A methionine in a target loop dominates this site: much of the binder's second and third complementarity-determining regions (CDR2 and CDR3) gathers around it. The target is an EthD family reductase from Spongiibacter, and the binder is a nanobody. Everything here, structures and binding effects alike, is computed; nothing has been measured.

Target sequence: MIKVSISYFRSDDGCFDHDYYLSTHIPMVKEVLGDVCVRCEIDKGMFGAKSEQQAEVVAAVQLYVTSVDDFNEKFSVAQKAIIRDIKNYTNIMPSMQFSEVVSL

Starting nanobody: QVQLQESGGGLVQAGGSLRLSCAASGGTVNRYPMAWFRQAPGKAREFAAGIYPNNFATDYEDSVKGRFTISRDNAKNTMYLQMNSLKPEDTAVYYCAASNSKEILEDFREEDLDYWGKGTQVTVSS

The predicted pose of the binder on its target:
């Protein structure tokens, strides 16, 4: 199983609208992906290893997808629409990584 | 301040390949949207290829799509443009550029890019 990890890292001037991300942006992404996305987990950062430490990742989504090629096919078609929408919920540019899920 | 320096331009026959480099100094570039623009003789400078921070996405002008590949090497603080299947209409001065804006760019417009290199000439003969 392939996982697409998209993370937003804390920055000095970073702002993130979690409600918009959850209610509007991610539903648009799931619509774009359709059956390619088999599972989606959305994270809101709490704190670091200790509660007095700020979370290094402010927000993240884990998209479990059928394959890298399937994801890239859908993403390439909708890339501009997805990027246009980012400014509606954050000024933080996300990071993206593919991973193979090798264990539970 | 970030300073950008292009290299790798030159003369090549149609159908050939070149690889342009854009070395950055005065700061890391991995957090900047970066782009290649080109200016053909007597024409306005136009977007060719762009790369978003964190390798999130790349974008290409339609006439170079499938022939040009933009990439970056964060360890060398350098952006690249691999140009394959070159045509005489690709003849231009090629500029690398970078934004330092917090705004997330939808498109790579010239007015949104803050740092510019001096350019490197690419000439494609028939």
């Amino acid at each position: 199983m392939i996982k697409v990890s998209i993370s937003y890292f804390r920055s000095d001037d970073g702002c993130f609208d979690h409600d918009y991300y959850l209610s509007t942006h991610i539903p648009m992404v799931k619509e774009v992906l359709g059956d390619v996305c088999v599972r989606c987990e959305i994270d809101k950062g709490m704190f670091g290893a200790k509660s007095e430490q700020q979370a290094e990742v402010v927000a993240a989504v884990q998209l479990y997808v059928t394959s890298v090629d399937d994801f890239n096919e859908k993403f390439s078609v909708a890339q501009k629409a997805i990027i246009r929408d980012i400014k509606n919920y954050t000024n933080i540019m996300p990071s993206m990584q593919f991973s193979e899920v090798v264990s539970l | 301040q970030v300073q950008l320096q292009e290299s790798g331009g030159g003369l090549v026959q149609a159908g050939g390949s070149l690889r342009l480099s854009c070395a950055a100094s005065g700061g890391t570039v991995n957090r900047y949207p970066m782009a290649w623009f080109r200016q053909a003789p007597g024409k306005a400078r136009e977007f060719a290829a762009g790369i978003y921070p964190n390798n999130f996405a790349t974008d290409y002008e339609d006439s170079v799509k499938g022939r040009f590949t933009i990439s970056r090497d964060n360890a060398k603080n350098t952006m690249y443009l691999q140009m394959n299947s070159l045509k005489p209409e690709d003849t231009a001065v090629y500029y690398c550029a970078a934004s330092n804006s917090k705004e997330i760019l939808e498109d790579f417009r010239e007015e949104d890019l803050d740092y510019w290199g001096k350019g490197t000439q690419v000439t494609v003969s028939s």

Residue numbers simply count along each chain as shown, not by an antibody numbering scheme.

The methionine is Met93. Beside it lie the target's Pro94, Ser95 and Met96, and across from it a helix offers apolar Phe75, Ile83 and Ile86 alongside basic Lys80 and Arg84. In the starting model, the binder's Tyr52, Pro53, Phe56 and Ile104 all rest against Met93. The side chain of Asn54 hydrogen-bonds to the backbone of Met93 and Pro94, while Asp59 and Asp107 form salt bridges with Lys80. This design is the first current lead.

### Y52L/N54R

Both substitutions fall in CDR2. Tyr52 lies against the target's Ile83 and Met93; Asn54 holds the backbone of Met93 and Pro94 through its side chain and also touches Ser95. The candidate is less likely to bind, by the model, and the lead stays. Leu52 keeps Ile83 but loses Met93, while Arg54 keeps only Ser95. The lost hydrogen bonds probably matter, since a long, charged side chain is a poor stand-in for a compact amide, but the pair cannot be separated.

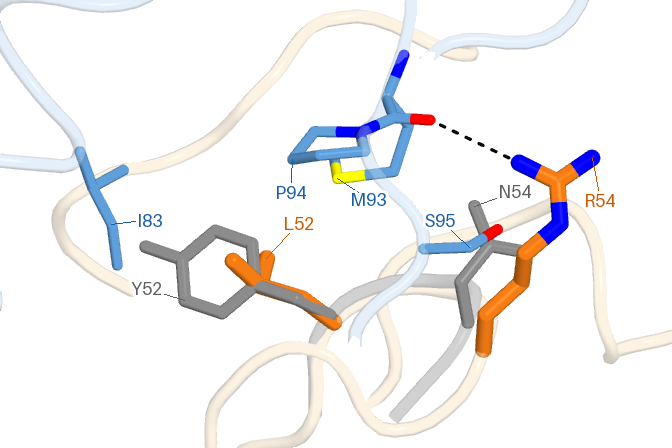
Close-up of Y52L/N54R, with the old side chains in gray, the new ones in orange and the target's Ile83, Met93, Pro94 and Ser95 in blue. Each close-up shows one of several predicted models, with close polar atoms joined by dashes; the text counts only contacts that most of the models share.

### K102G

Lys102, in CDR3, makes only slight contact with the target's Asn91. Replacing it with glycine removes the whole charged side chain. The substitution is predicted to be neutral, and the lead is unchanged. Gly102 keeps the same slight contact with Asn91, so the likely explanation is that the lysine contributes little in this model.

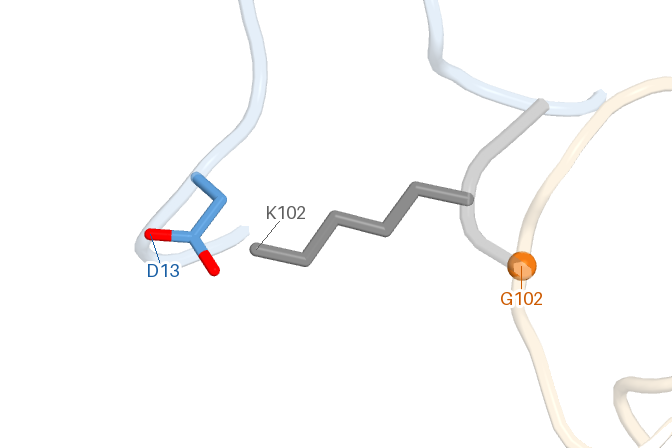
Close-up of K102G, with the target's Asp13 drawn.

### N55S/E111S

Asn55 in CDR2 and Glu111 in CDR3 have no lasting contact with the target, and both become serine. Predicted affinity decreases, so neither change is kept. The serines touch nothing on the target either. The differences appear at neighboring positions: Asn54 loses its hydrogen bonds to the backbone of Met93 and Pro94, and Phe56 loses Phe75. An indirect effect on CDR2 seems likely, though which serine is responsible remains unknown.

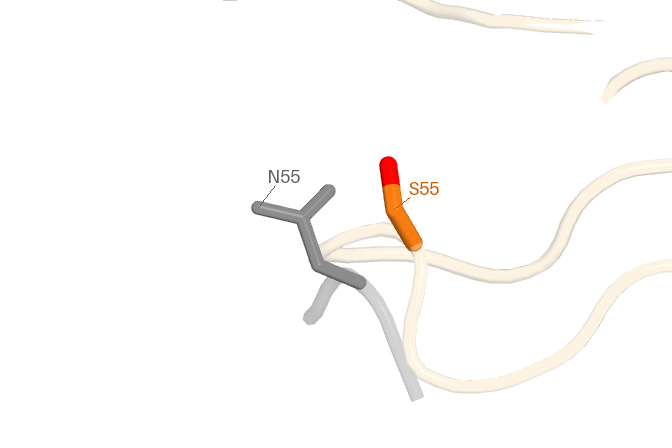
Close-up of N55S; no target residue is close enough to be drawn.

### F56M/E106K

Phe56 is the broad apolar contact of CDR2, touching the target's Phe75, Ile83, Met93, Pro94 and Met96. Glu106, in CDR3, lies against Arg84. One substitution swaps an aromatic ring for a flexible thioether; the other reverses a charge. Predicted affinity is much lower, and the lead stays. The model gives no placement reliable enough to read new contacts from. Putting a lysine near Arg84 should be unfavorable, but losing the ring may cost as much.

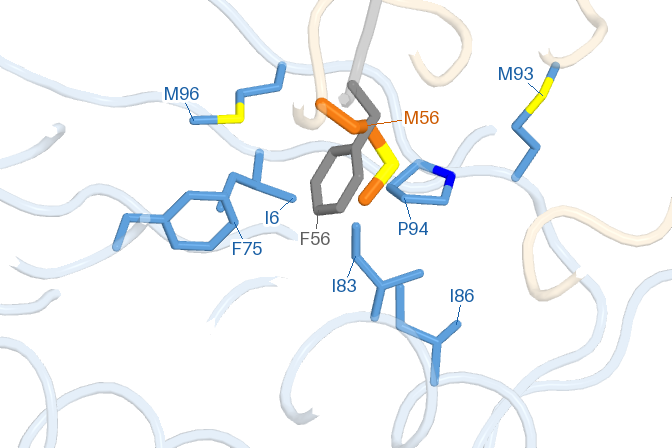
Close-up of F56M, with the target's Ile6, Phe75, Ile83, Ile86, Met93, Pro94 and Met96 drawn.

### E106D

Here Glu106 changes alone, to the shorter acid aspartate. In the lead it rests against the target's Arg84. By the model, the candidate is about as likely to bind as before, and the lead is retained. Asp106 shifts its contact to Lys87, with which it forms a salt bridge. Keeping the negative charge beside a basic helix probably explains the tolerance.

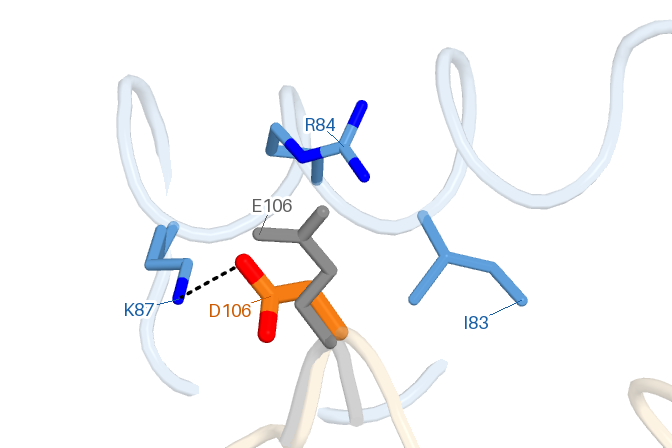
Close-up of E106D, with the target's Ile83, Arg84 and Lys87 drawn.

### T58I/L105D

Thr58 in CDR2 hydrogen-bonds to Gln79 through its own backbone, and Leu105 in CDR3 just grazes Ile83. The first becomes a branched apolar residue, the second an acid. The pair is predicted to be strongly deleterious and is dropped. No trustworthy placement emerges, so the new contacts cannot be described. An acid near apolar Ile83 is a plausible liability, but the effect of Ile58 is not isolated.

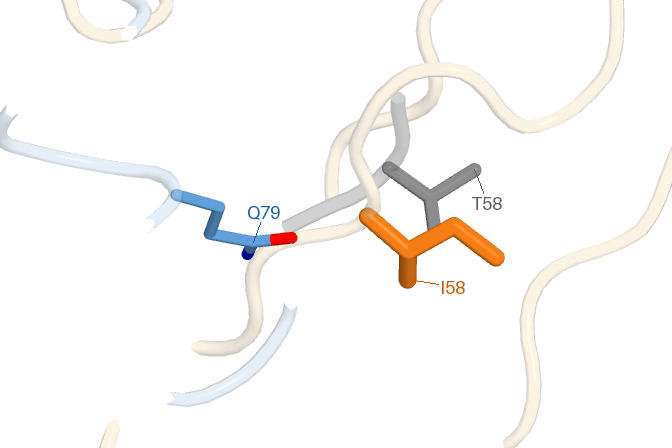
Close-up of T58I, with the target's Gln79 drawn.

### N30G/Y52F

Asn30, in CDR1, has no lasting target contact. Tyr52 lies against Ile83 and Met93, and its change to phenylalanine removes only the hydroxyl. Predicted affinity increases, and both substitutions carry forward into a new lead. Phe52 keeps both contacts, Gly30 makes none, and the salt bridge between the binder's Asp107 and Lys80 disappears from the model. A less polar ring may suit Ile83 and Met93 better, although Gly30 could also be contributing.

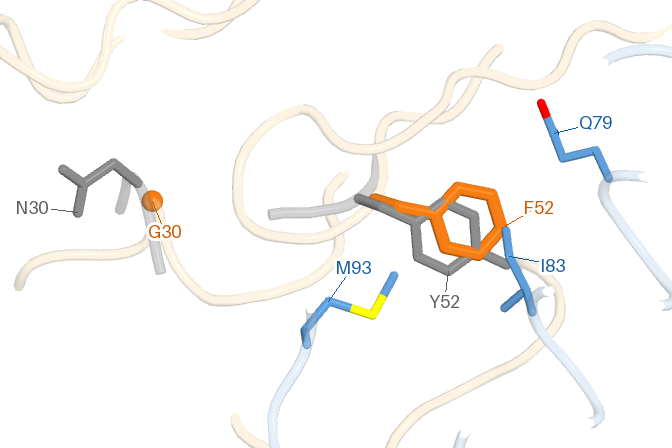
Close-up of N30G/Y52F, with the target's Gln79, Ile83 and Met93 drawn.

### E111S/D114A

These two acids lie in CDR3, and neither has a steady contact with the target. Together the substitutions remove two negative charges. The candidate is less likely to bind, by the model, so the lead keeps both acids. Ser111 and Ala114 also leave the target untouched. The listed contacts offer no explanation, and the two effects cannot be told apart.

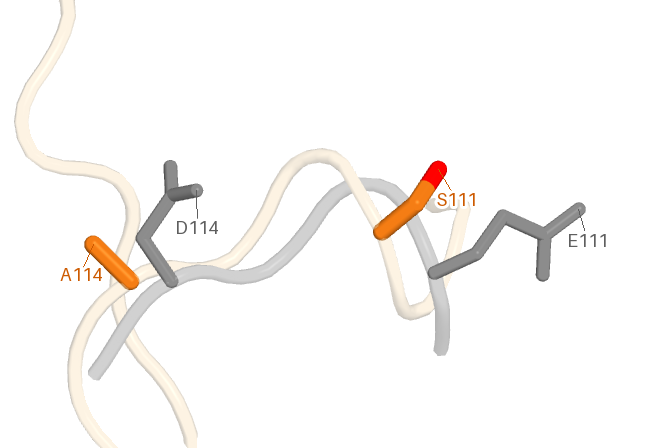
Close-up of E111S/D114A; no target residue is close enough to be drawn.

### A57M

Ala57 is a small CDR2 residue lying against the target's Phe75 and Gln79. Methionine is much longer but still apolar. This single substitution is predicted to be strongly deleterious, and alanine stays in the lead. Met57 keeps both contacts and adds Ile83, but Phe56 loses its own contacts with Phe75 and Ile83. The larger side chain probably displaces the aromatic ring, a poor exchange despite the extra contact.

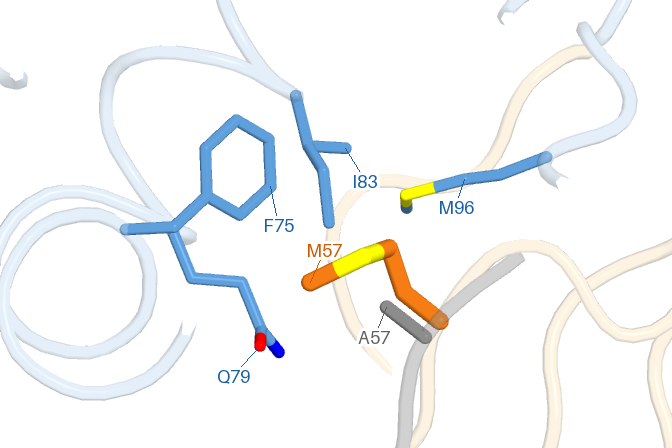
Close-up of A57M, with the target's Phe75, Gln79, Ile83 and Met96 drawn.

### F52Y/E111S

Phe52 now touches Ile83 and Met93, and this candidate restores the tyrosine hydroxyl there. It also changes Glu111, which has no steady target contact, to serine. Predicted affinity is lower, and the lead is unchanged. Tyr52 recovers the same two contacts and Ser111 gains none. The result is consistent with a preference for the less polar ring, but Ser111 may account for some or all of the loss.

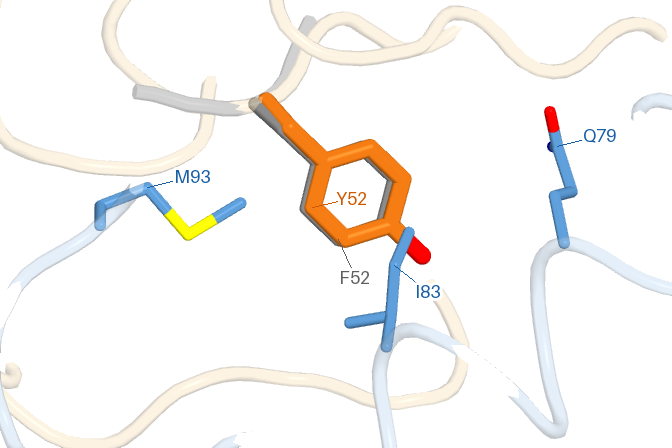
Close-up of F52Y, with the target's Gln79, Ile83 and Met93 drawn.

### D114A

Asp114 is now replaced on its own. It has no steady contact with the target. Predicted affinity drops sharply, and aspartate remains in the lead. Ala114 makes no contact either, while Asn54 actually gains a hydrogen bond to Ser95. The contacts therefore do not explain the loss.

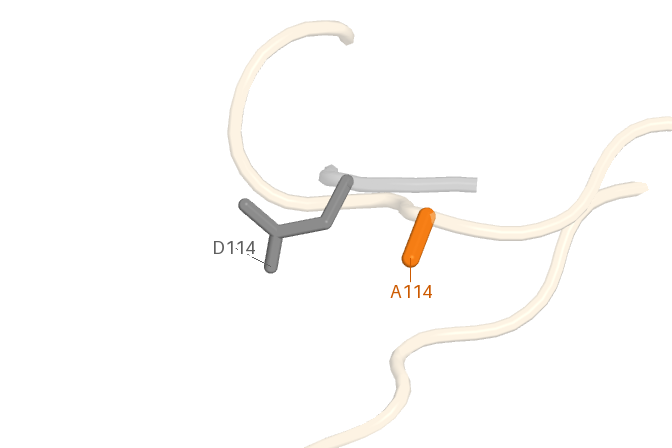
Close-up of D114A; no target residue is close enough to be drawn.

### S99R

Ser99, in CDR3, does not steadily touch the target. Arginine brings length and a positive charge. The substitution is predicted to be beneficial, and Arg99 joins Gly30 and Phe52 in the new lead. It makes no steady target contact itself, though Glu106 gains one with Ile83. That small change is not enough to establish a cause.

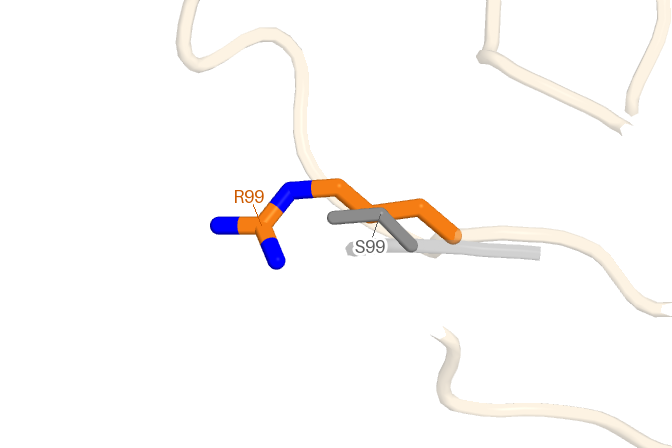
Close-up of S99R; no target residue is close enough to be drawn.

### D59E/I104V

Asp59 in CDR2 forms a salt bridge with Lys80, and Ile104 in CDR3 lies against Ile86, Asn91 and Met93. Each replacement is conservative: a longer acid and a slightly smaller apolar residue. By the model, the candidate is far less likely to bind, and the lead stands. Glu59 keeps the salt bridge and Val104 keeps all three contacts. Nearby, Ala57 loses Phe75, and Glu106 trades Ile83 and Arg84 for Lys87, while Asp107 pairs with Arg84. These shifts suggest sensitivity to side-chain size, without showing which substitution matters.

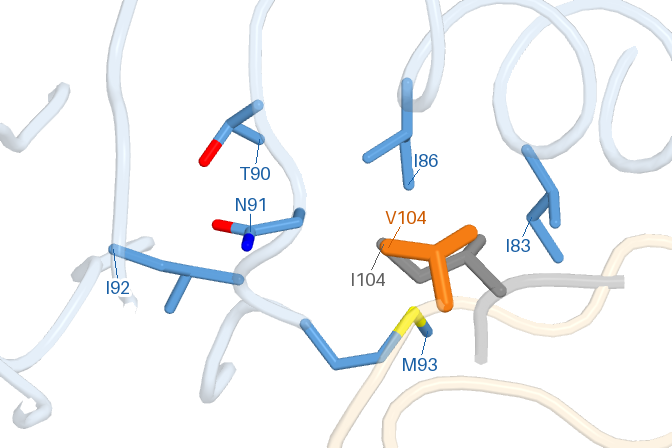
Close-up of I104V, with the target's Ile83, Ile86, Thr90, Asn91, Ile92 and Met93 drawn.

### R31T

Arg31, in CDR1, has no lasting contact with the target. Threonine is shorter and uncharged. The substitution is predicted to be neutral, and the lead keeps arginine. Thr31 also stays clear of the target, which fits a position with little direct role.

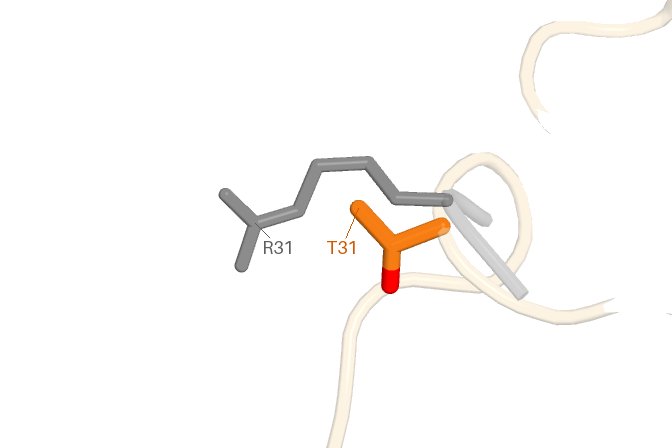
Close-up of R31T; no target residue is close enough to be drawn.

### E106T

In the current lead, Glu106 rests against Ile83 and Arg84 and forms a salt bridge with Lys87. Threonine is smaller and carries no charge. Predicted affinity is much lower, so glutamate stays. Thr106 keeps only the contact with Arg84. Losing the negative charge beside these basic residues is the likely reason, in line with the tolerance of aspartate here.

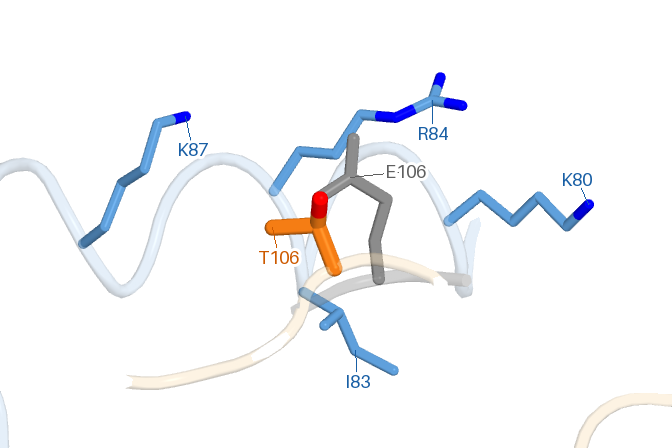
Close-up of E106T, with the target's Lys80, Ile83, Arg84 and Lys87 drawn.

### N54T/A57L

Asn54 uses its side chain to hydrogen-bond to the backbone of Met93 and Pro94; Ala57 lies against Phe75 and Gln79. Threonine replaces the amide with a hydroxyl, and leucine adds bulk. The pair is predicted to be strongly deleterious, and the lead is kept. Neither new side chain has a placement reliable enough to interpret. Added bulk at 57 is a plausible cause, given the result with methionine, but the loss of Asn54 may contribute.

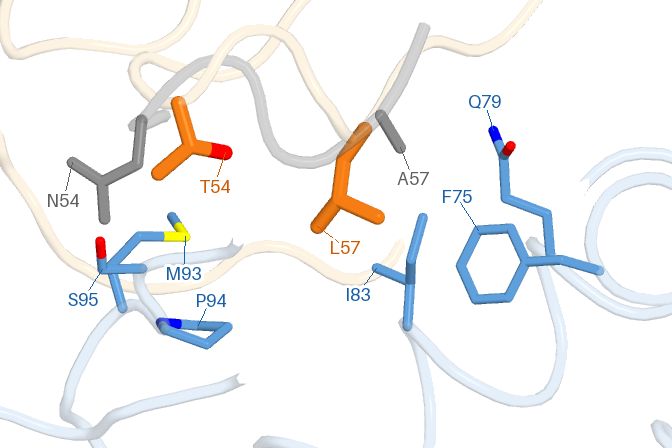
Close-up of N54T/A57L, with the target's Phe75, Gln79, Ile83, Met93, Pro94 and Ser95 drawn.

### D114A, with Arg99 present

The same aspartate-to-alanine substitution returns, now on a lead that carries Arg99. Asp114 still has no steady target contact. This time predicted affinity is higher, and Ala114 is carried forward. It touches nothing on the target, but Asn54 gains a backbone-to-backbone hydrogen bond with Met96 while losing the one to Pro94, and Phe56 gains Ile86. The reversal suggests that the effect of position 114 depends on Arg99; the contacts do not show how.

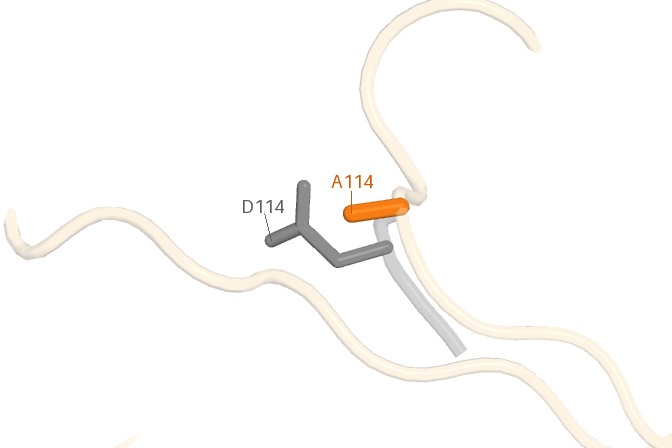
Close-up of D114A in the lead carrying Arg99; no target residue is close enough to be drawn.

### The final design and what this target wants

The overall best design combines N30G, Y52F, S99R and D114A, and its predicted affinity is much higher than that of the starting nanobody.

Final nanobody: QVQLQESGGGLVQAGGSLRLSCAASGGTVGRYPMAWFRQAPGKAREFAAGIFPNNFATDYEDSVKGRFTISRDNAKNTMYLQMNSLKPEDTAVYYCAARNSKEILEDFREEDLAYWGKGTQVTVSS

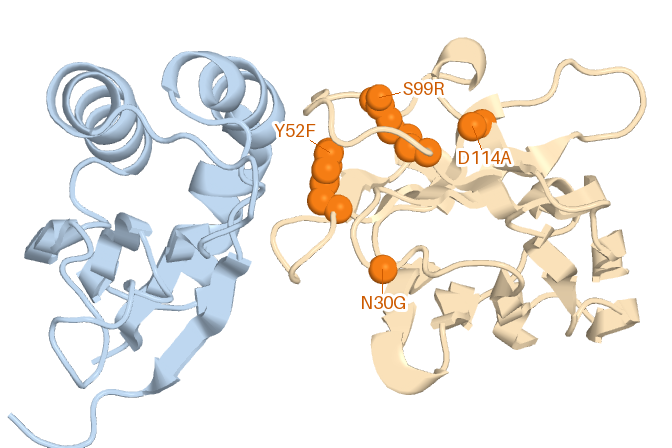
The whole final complex, with the target in pale blue, the binder in pale orange and the side chains that differ from the start as orange spheres.

The predictions favor an apolar CDR2 surface against Met93 and the neighboring helix. Position 52 appears to want an aromatic side chain, with phenylalanine favored over tyrosine, though every test there included a second substitution. Phenylalanine at 56 supplies the broadest apolar contact; methionine fared badly, but only alongside a charge reversal at 106. Position 57 should stay small: methionine alone was strongly unfavorable. Asparagine at 54 is worth keeping for its hydrogen bonds to the Met93 loop, although arginine and threonine were each tested only in pairs.

Facing the basic helix, position 106 needs an acid. Glutamate and aspartate were about equal in the starting design, while uncharged threonine was much worse. Asp59 and Asp107 can pair with Lys80, and Ile104 adds apolar contact with Ile86 and Met93. Even conservative changes at 59 and 104 together were costly, so both are best left alone. Thr58 reaches Gln79 through its backbone, and its replacement was never isolated.

Contacts are not the whole story. Arg99 helped without touching the target, and alanine at 114 was favored only once Arg99 was present. Serine at 111 appeared only in candidates predicted to be worse, always with a partner, so glutamate is the safer choice. Lys102 forms a salt bridge with Asp13 in the final model, yet glycine was neutral there in the starting design, so its value remains open. Above all, the predictions advise against bulk at 57, loss of the acid at 106, and assuming that a substitution will behave the same way in a different lead.